# Mutating a nanobody against a DUF1059 protein

A leucine in a surface loop stood out at this binding site, surrounded by side chains from the starting nanobody's CDR1, CDR3 and framework. It belonged to the target, a DUF1059 domain-containing protein from Chloroflexota.

Target sequence: MVRFVRCNALLSLALDASGKGCRYVAKGDSDDDVLKDMSSHLESVHGVDPSGQKETILASTKTHGS

Starting nanobody (VHH): QVQLVESGGGLVQAGDSLRLSCAASGRTSSILMMGWFRQAPGKERERVASINSYGTRIDYADSVKGRFTISRDNAKRTLYLQMNTLKPEDTAVYYCAAQVSLLRLYWGQGTQVTVSS

Backbone model:
């Protein structure tokens, strides 16, 4: 099963480099993978400190069934 | 918990400049990002510009790049939008927004900008 969360669902102000709402999706087989992926994206792309946001990221993570 | 008040809107002619301000009050130490949106009559609200709380990441909509500049004064808790070379297409209500935490976004009341040809 794939776990995922969309950047713009969490950080609706975020723009991508093309000037549109950020379209990044963090994905992984576990919640830890999704958390690491999204935390890295928030910090490196948007300059947002992910500290203190872990539970919110995890609570917003969904399963994409196949 | 966060209040945002925009000011500086008005009626101007094409080619003019305006500077919008957004005064933030309340629990402003938790703000992750701030930005500007706008909504023209009959259109959906669109993102204009964003800046992270450190001022190190700034992004613009393509339609305003090179003409608009977002900035902030952390001491005054104020966000600015410098709008140069205004066009009739820039006519809209401009909204300040603050991302206080993931999922939590606060809006100001809006300020009208009208650019006549």

That leucine, target L13, lay in a loop running from L11 to G21. The site also included target L10, the stretch from L42 to D49, and a helix bearing Q53, T56, I57 and S60. Numbering is sequential along each chain, and residues belong to the binder unless assigned to the target.

All structures and changes in binding were predicted, and none was measured. Each variant was built on and compared with the reference, the best design up to that point.

## Q99M

Q99M, in CDR3, was predicted to stabilize the complex. Glutamine had hydrogen-bonded to the backbone of target L10, S12 and L13 and rested against L11. Methionine gave up those bonds and lay against both target L11 and L13, suggesting that nonpolar contact was worth more between these leucines. This variant became the reference.

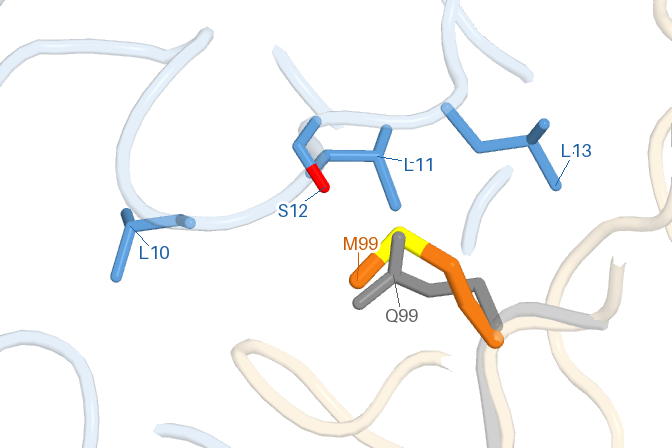
Q99M, with the old side chain gray, the new one orange, and target L10, L11, S12 and L13 blue. Throughout, dashed lines are the polar contacts of just the one model drawn; the text follows the consensus of the predictions, so the two can differ.

## M33L/D59Y

Predicted binding was stronger with M33L in CDR1 and D59Y in CDR2. Leucine kept methionine's contacts with target L11, L13 and A14. Where aspartate had touched only target L15, tyrosine spanned L15, D16 and A17 and hydrogen-bonded to the V45 backbone, bridging separate segments of the target. S50 gained a bond to the target L15 backbone, while K65 lost its bond to target A17. Both mutations were carried forward.

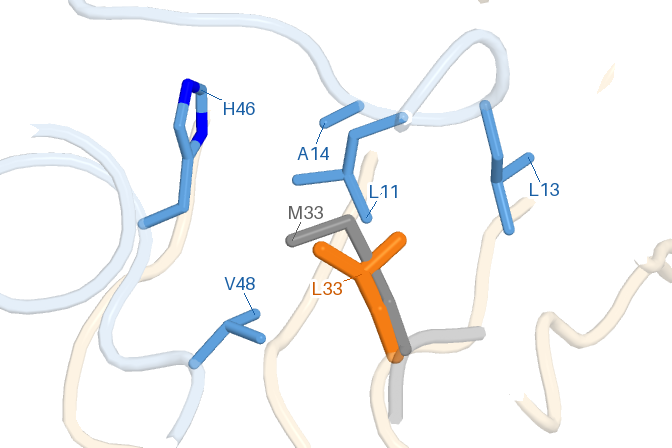
M33L with target L11, L13, A14, H46 and V48.

## L32G/S50A

The variant with L32G in CDR1 and S50A in CDR2 was predicted to bind far more weakly. L32 had only grazed target V48 and Q53, while S50 had bonded to the target L15 backbone. Losing the hydroxyl or loosening CDR1 with glycine might have been responsible, but the variant could not be placed reliably on the target.

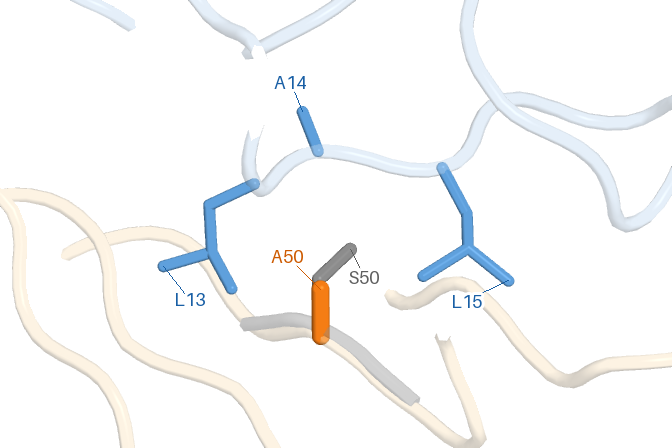
S50A, overlaid on the reference pose, with target L13, A14 and L15.

## N52L/R57Y

Together, the CDR2 mutations N52L/R57Y were predicted to destabilize the complex greatly. N52 had hydrogen-bonded to the backbone of target G47, and R57 to that of target S44 while lying along V45 and H46. Exposed backbone at a helix end suits polar partners, which these replacements may have mimicked poorly, although their contacts remained uncertain.

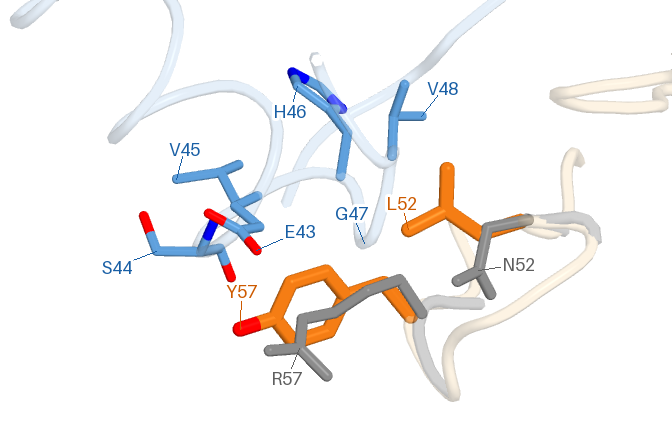
N52L/R57Y, overlaid on the reference pose, with target E43 through V48.

## G35T/Y59R

With G35T in CDR1 and Y59R in CDR2, predicted binding was much weaker. Position 35 made no lasting target contact before or after. Arginine kept the bond to the target V45 backbone but lost tyrosine's contacts with L15, D16 and A17. The S50 bond and the packing of R57 against target V45 also disappeared. Either mutation could have contributed.

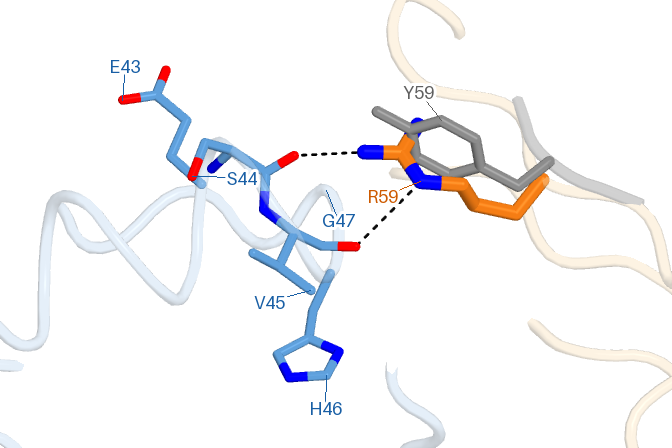
Y59R, with the reference overlaid on the new pose, beside target E43 through G47.

## R57M/L103Y

R57M in CDR2 and L103Y in CDR3 gave a variant predicted to bind much more weakly. Methionine could not reproduce arginine's hydrogen bond to target S44. L103 had paired backbone to backbone with target L10 and nestled against L10 and T56, where a ring might have fitted badly. No dependable structure emerged to distinguish these explanations.

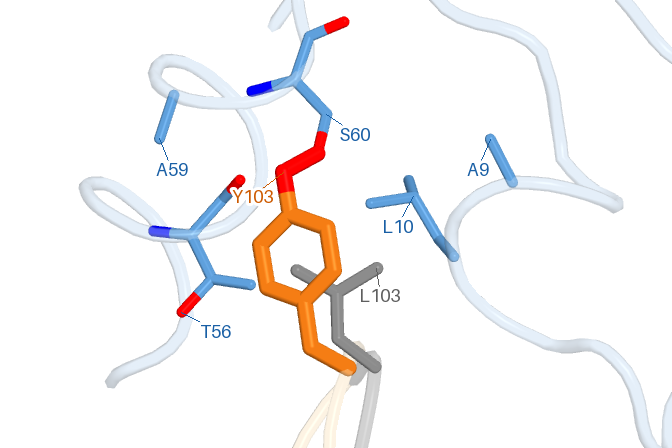
L103Y with target A9, L10, T56, A59 and S60.

## S101Y

The CDR3 mutation S101Y was predicted to destabilize the complex severely. Serine had just brushed target Q53, and the variant's binding geometry was unresolved. So slight a contact did not explain the loss, though tyrosine may have crowded the interface or reshaped CDR3.

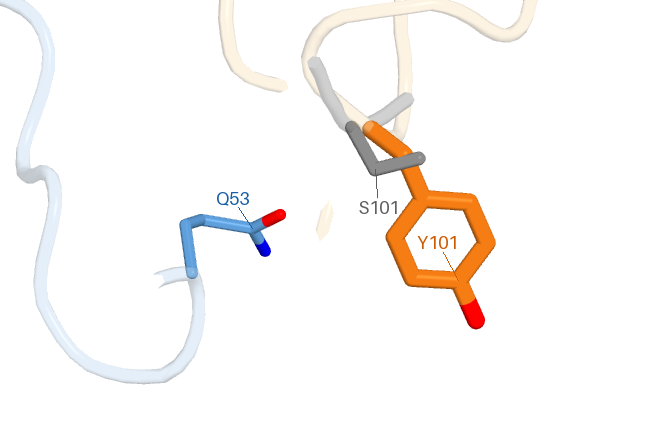
S101Y beside target Q53.

## N52Y/Y59W

Predicted binding was far weaker after N52Y/Y59W in CDR2. Both mutations enlarged residues that had bonded to the target backbone, at G47 and V45 respectively. Tryptophan is aromatic but lacks tyrosine's hydroxyl, so lost bonds and excess bulk were both plausible causes. The new contacts could not be assigned with confidence.

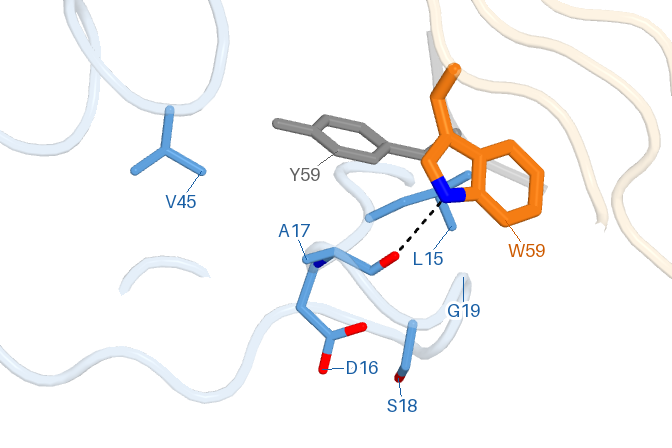
Y59W with target L15 through G19 and V45.

## G35S

On its own, G35S in CDR1 made predicted binding much weaker. Glycine had made no persistent target contact, and serine only skimmed target L13. However, R47 lost its hydrogen bond to target N8, and S50 its bond to target L15. Even a small side chain may have displaced the target loop, which would also fit the earlier result involving threonine.

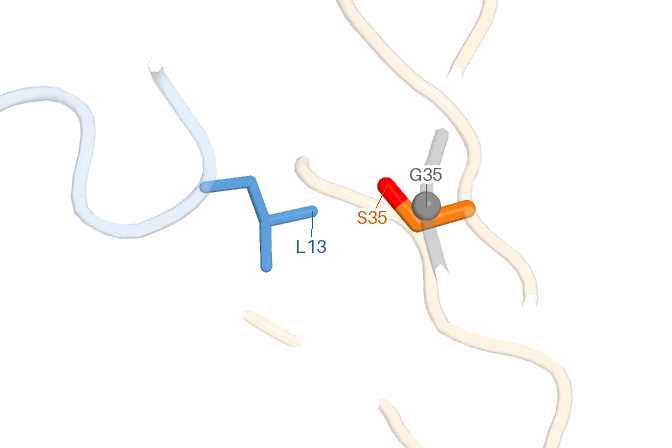
G35S beside target L13.

## L105F

The CDR3 variant L105F was predicted to bind far more weakly. Both side chains touched target L13, but A97 lost its contact with that leucine, while R47 gained a bond to the target A14 backbone. The rigid ring perhaps disturbed the fit around target L13, although these modest changes hardly explained so large an effect.

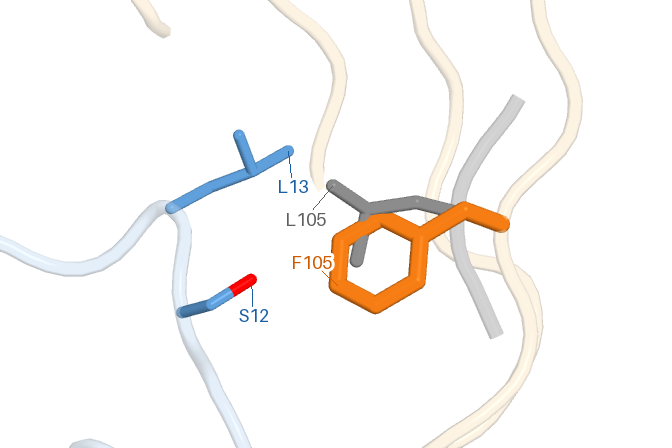
L105F with target S12 and L13.

## Y54M

Y54M, in CDR2, left predicted binding essentially unchanged. Tyrosine had made glancing contact with target G47 and D49, and methionine made none consistently, suggesting a peripheral position. The reference kept Y54.

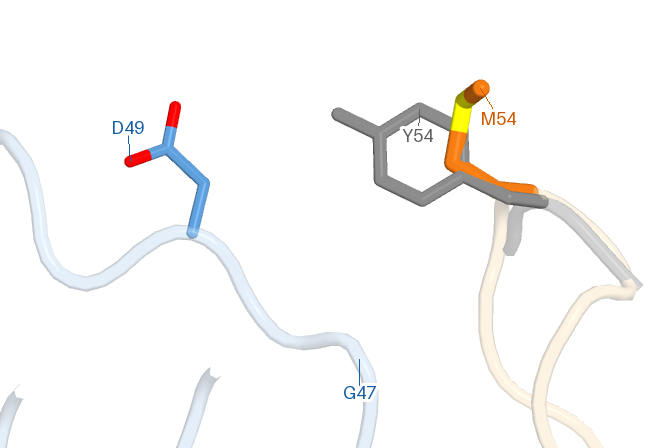
Y54M with target G47 and D49.

## R57L/L102P

Combining R57L in CDR2 with L102P in CDR3 was predicted to destabilize the complex greatly. L102 had sat among target L10, L11, L42, Q53 and I57, with its backbone bonded to Q53. Proline constrains the backbone and lacks an amide hydrogen, while leucine at 57 lacks arginine's hydrogen-bond donors. Either could have mattered, but the modelled arrangement was unreliable.

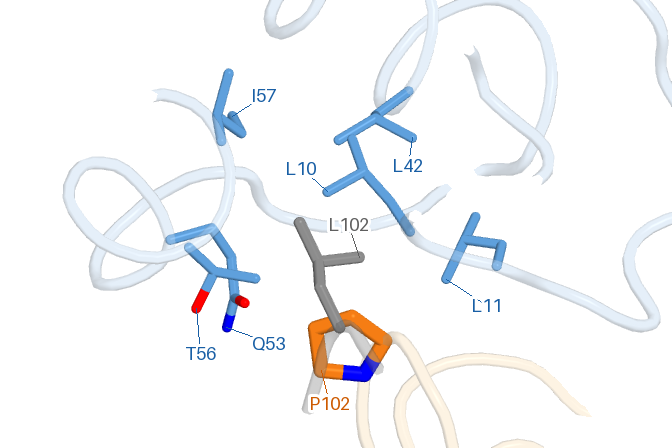
L102P with target L10, L11, L42, Q53, T56 and I57.

## L32I/M99V

Much weaker binding was predicted for L32I in CDR1 with M99V in CDR3. L32 had been marginal to the interface, whereas M99 had reached target L11 and L13. Valine may have been too short, or the two β-branched replacements may have altered their loops. No trustworthy placement was available to check this.

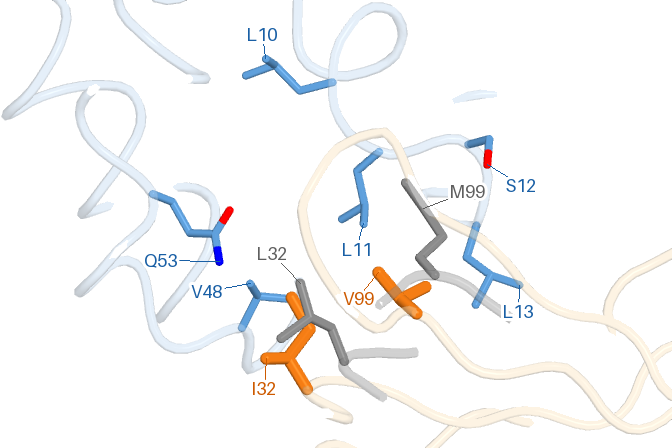
L32I/M99V with target L10 through L13, V48 and Q53.

## Y59D

The CDR2 reversion Y59D was predicted to bind far more weakly. Aspartate touched only target L15, losing D16, A17 and the V45 bond. K65 regained its bond to target A17, and R57 switched its bond from target S44 to V45. S50 traded its bond for packing against target L15, and R47 lost its bond to target N8. This variant isolated the value of tyrosine alongside L33, whereas any benefit from M33L remained unproven.

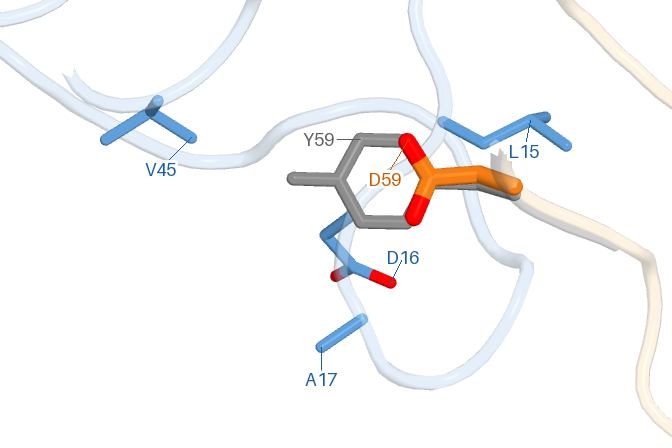
Y59D with target L15, D16, A17 and V45.

## L32Y/L105N

L32Y in CDR1 and L105N in CDR3 were together predicted to destabilize the complex severely. The first added bulk near target V48 and Q53, and the second replaced a nonpolar neighbor of target L13 with a short amide. Crowding or poorer cover for that leucine was possible, but how the variant sat remained unclear.

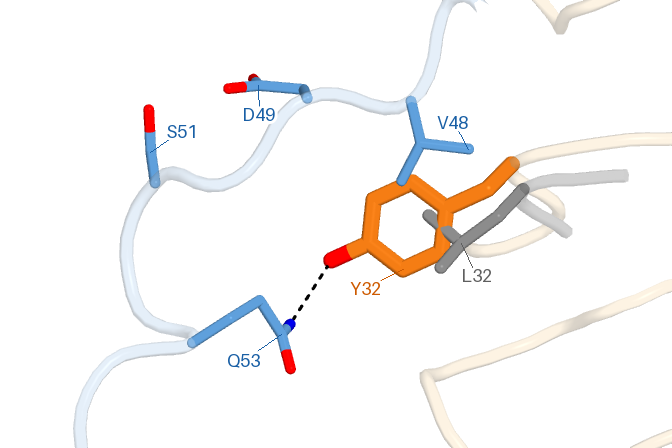
L32Y with target V48, D49, S51 and Q53.

## L103R/L105K

The CDR3 variant L103R/L105K was predicted to bind more tightly. R103 preserved the backbone pairing with target L10 and the contacts with L10 and T56, adding a hydrogen bond to target S60. K105 still lay against target L13 and now bonded to S12. R47 also gained a bond to the target A14 backbone. The long aliphatic stems apparently stood in for leucine while the charged tips reached serine hydroxyls. Neither mutation was tested alone, and both entered the reference.

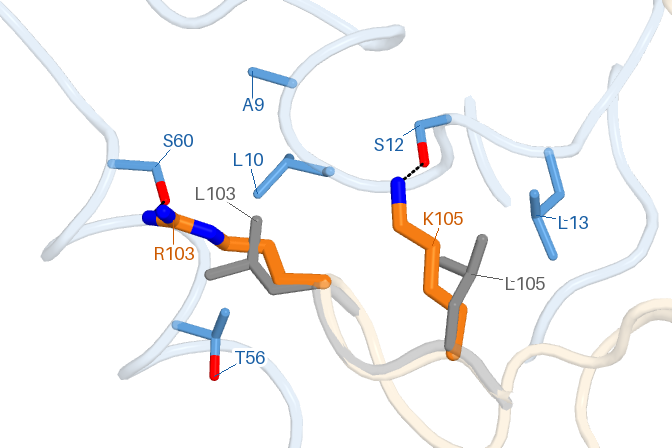
L103R/L105K with target A9, L10, S12, L13, T56 and S60.

## S50V/L102T

Predicted binding became much weaker with S50V in CDR2 and L102T in CDR3. Valine touched target L15 but could not keep serine's hydrogen bond. Threonine added a bond to target Q53 yet no longer reached L42, T56 or I57. L33 and A97 also lost contact with target L13, although L32 now met target V48. The new interactions apparently failed to offset the losses.

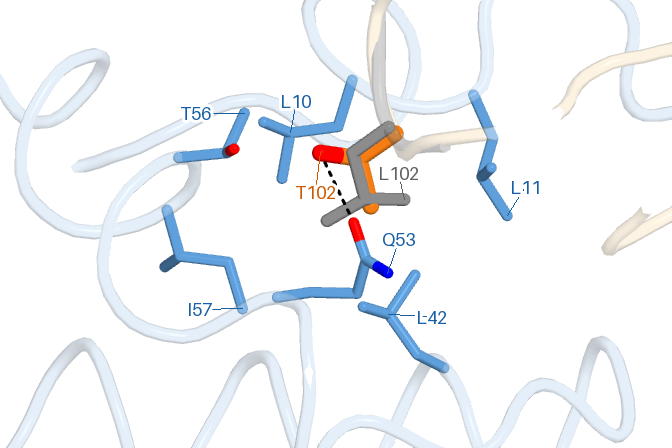
L102T with target L10, L11, L42, Q53, T56 and I57.

## Y54F/L102I

Y54F in CDR2 with L102I in CDR3 was predicted to destabilize the complex. Phenylalanine stayed peripheral, grazing target G47. Isoleucine retained leucine's contacts and added packing and a backbone bond with target L11, while L32 gained contact with target V48. However, R103 lost its backbone pairing with target L10, a shift that may have outweighed those gains. The reference was retained.

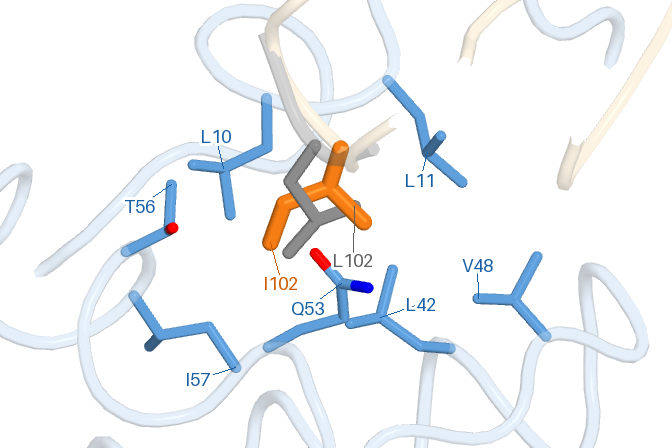
L102I with target L10, L11, L42, V48, Q53, T56 and I57.

## The final design

The best design carried M33L/D59Y/Q99M/L103R/L105K. It was predicted to bind far more tightly than the starting nanobody, with a confidently modelled interface.

Final sequence: QVQLVESGGGLVQAGDSLRLSCAASGRTSSILLMGWFRQAPGKERERVASINSYGTRIYYADSVKGRFTISRDNAKRTLYLQMNTLKPEDTAVYYCAAMVSLRRKYWGQGTQVTVSS

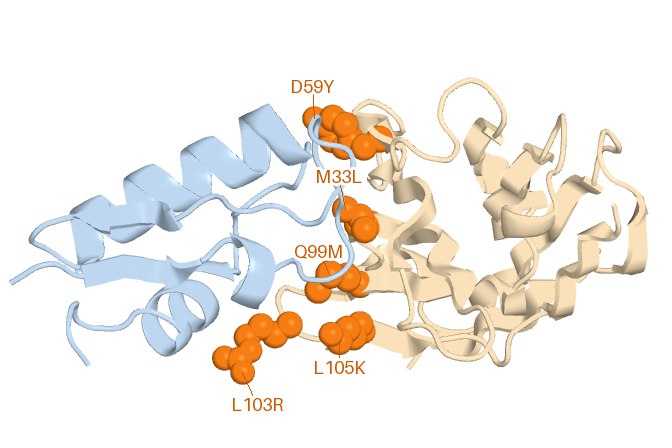
The final complex, with the target pale blue, the binder pale orange and the mutated side chains as orange spheres.

## What the predictions favored

The predictions favored a close nonpolar enclosure for target L13, formed by L33, F37, A97, M99, W107 and the stem of K105. They preferred methionine at 99, tyrosine at 59 to bridge the target's loop and V45, and leucine at 102 against its helices. At 103 and 105, they favored a pair of long, flexible side chains with hydrogen-bonding tips. Polar R47, S50, N52 and R57 engaged the target backbone, although none was tested individually.

The predictions argued against adding a side chain at 35, placing tyrosine at 101 or phenylalanine at 105, and returning to aspartate at 59. Less directly, paired mutations warned against removing the hydrogen-bonding groups at 50, 52 and 57 or altering the leucine at 102.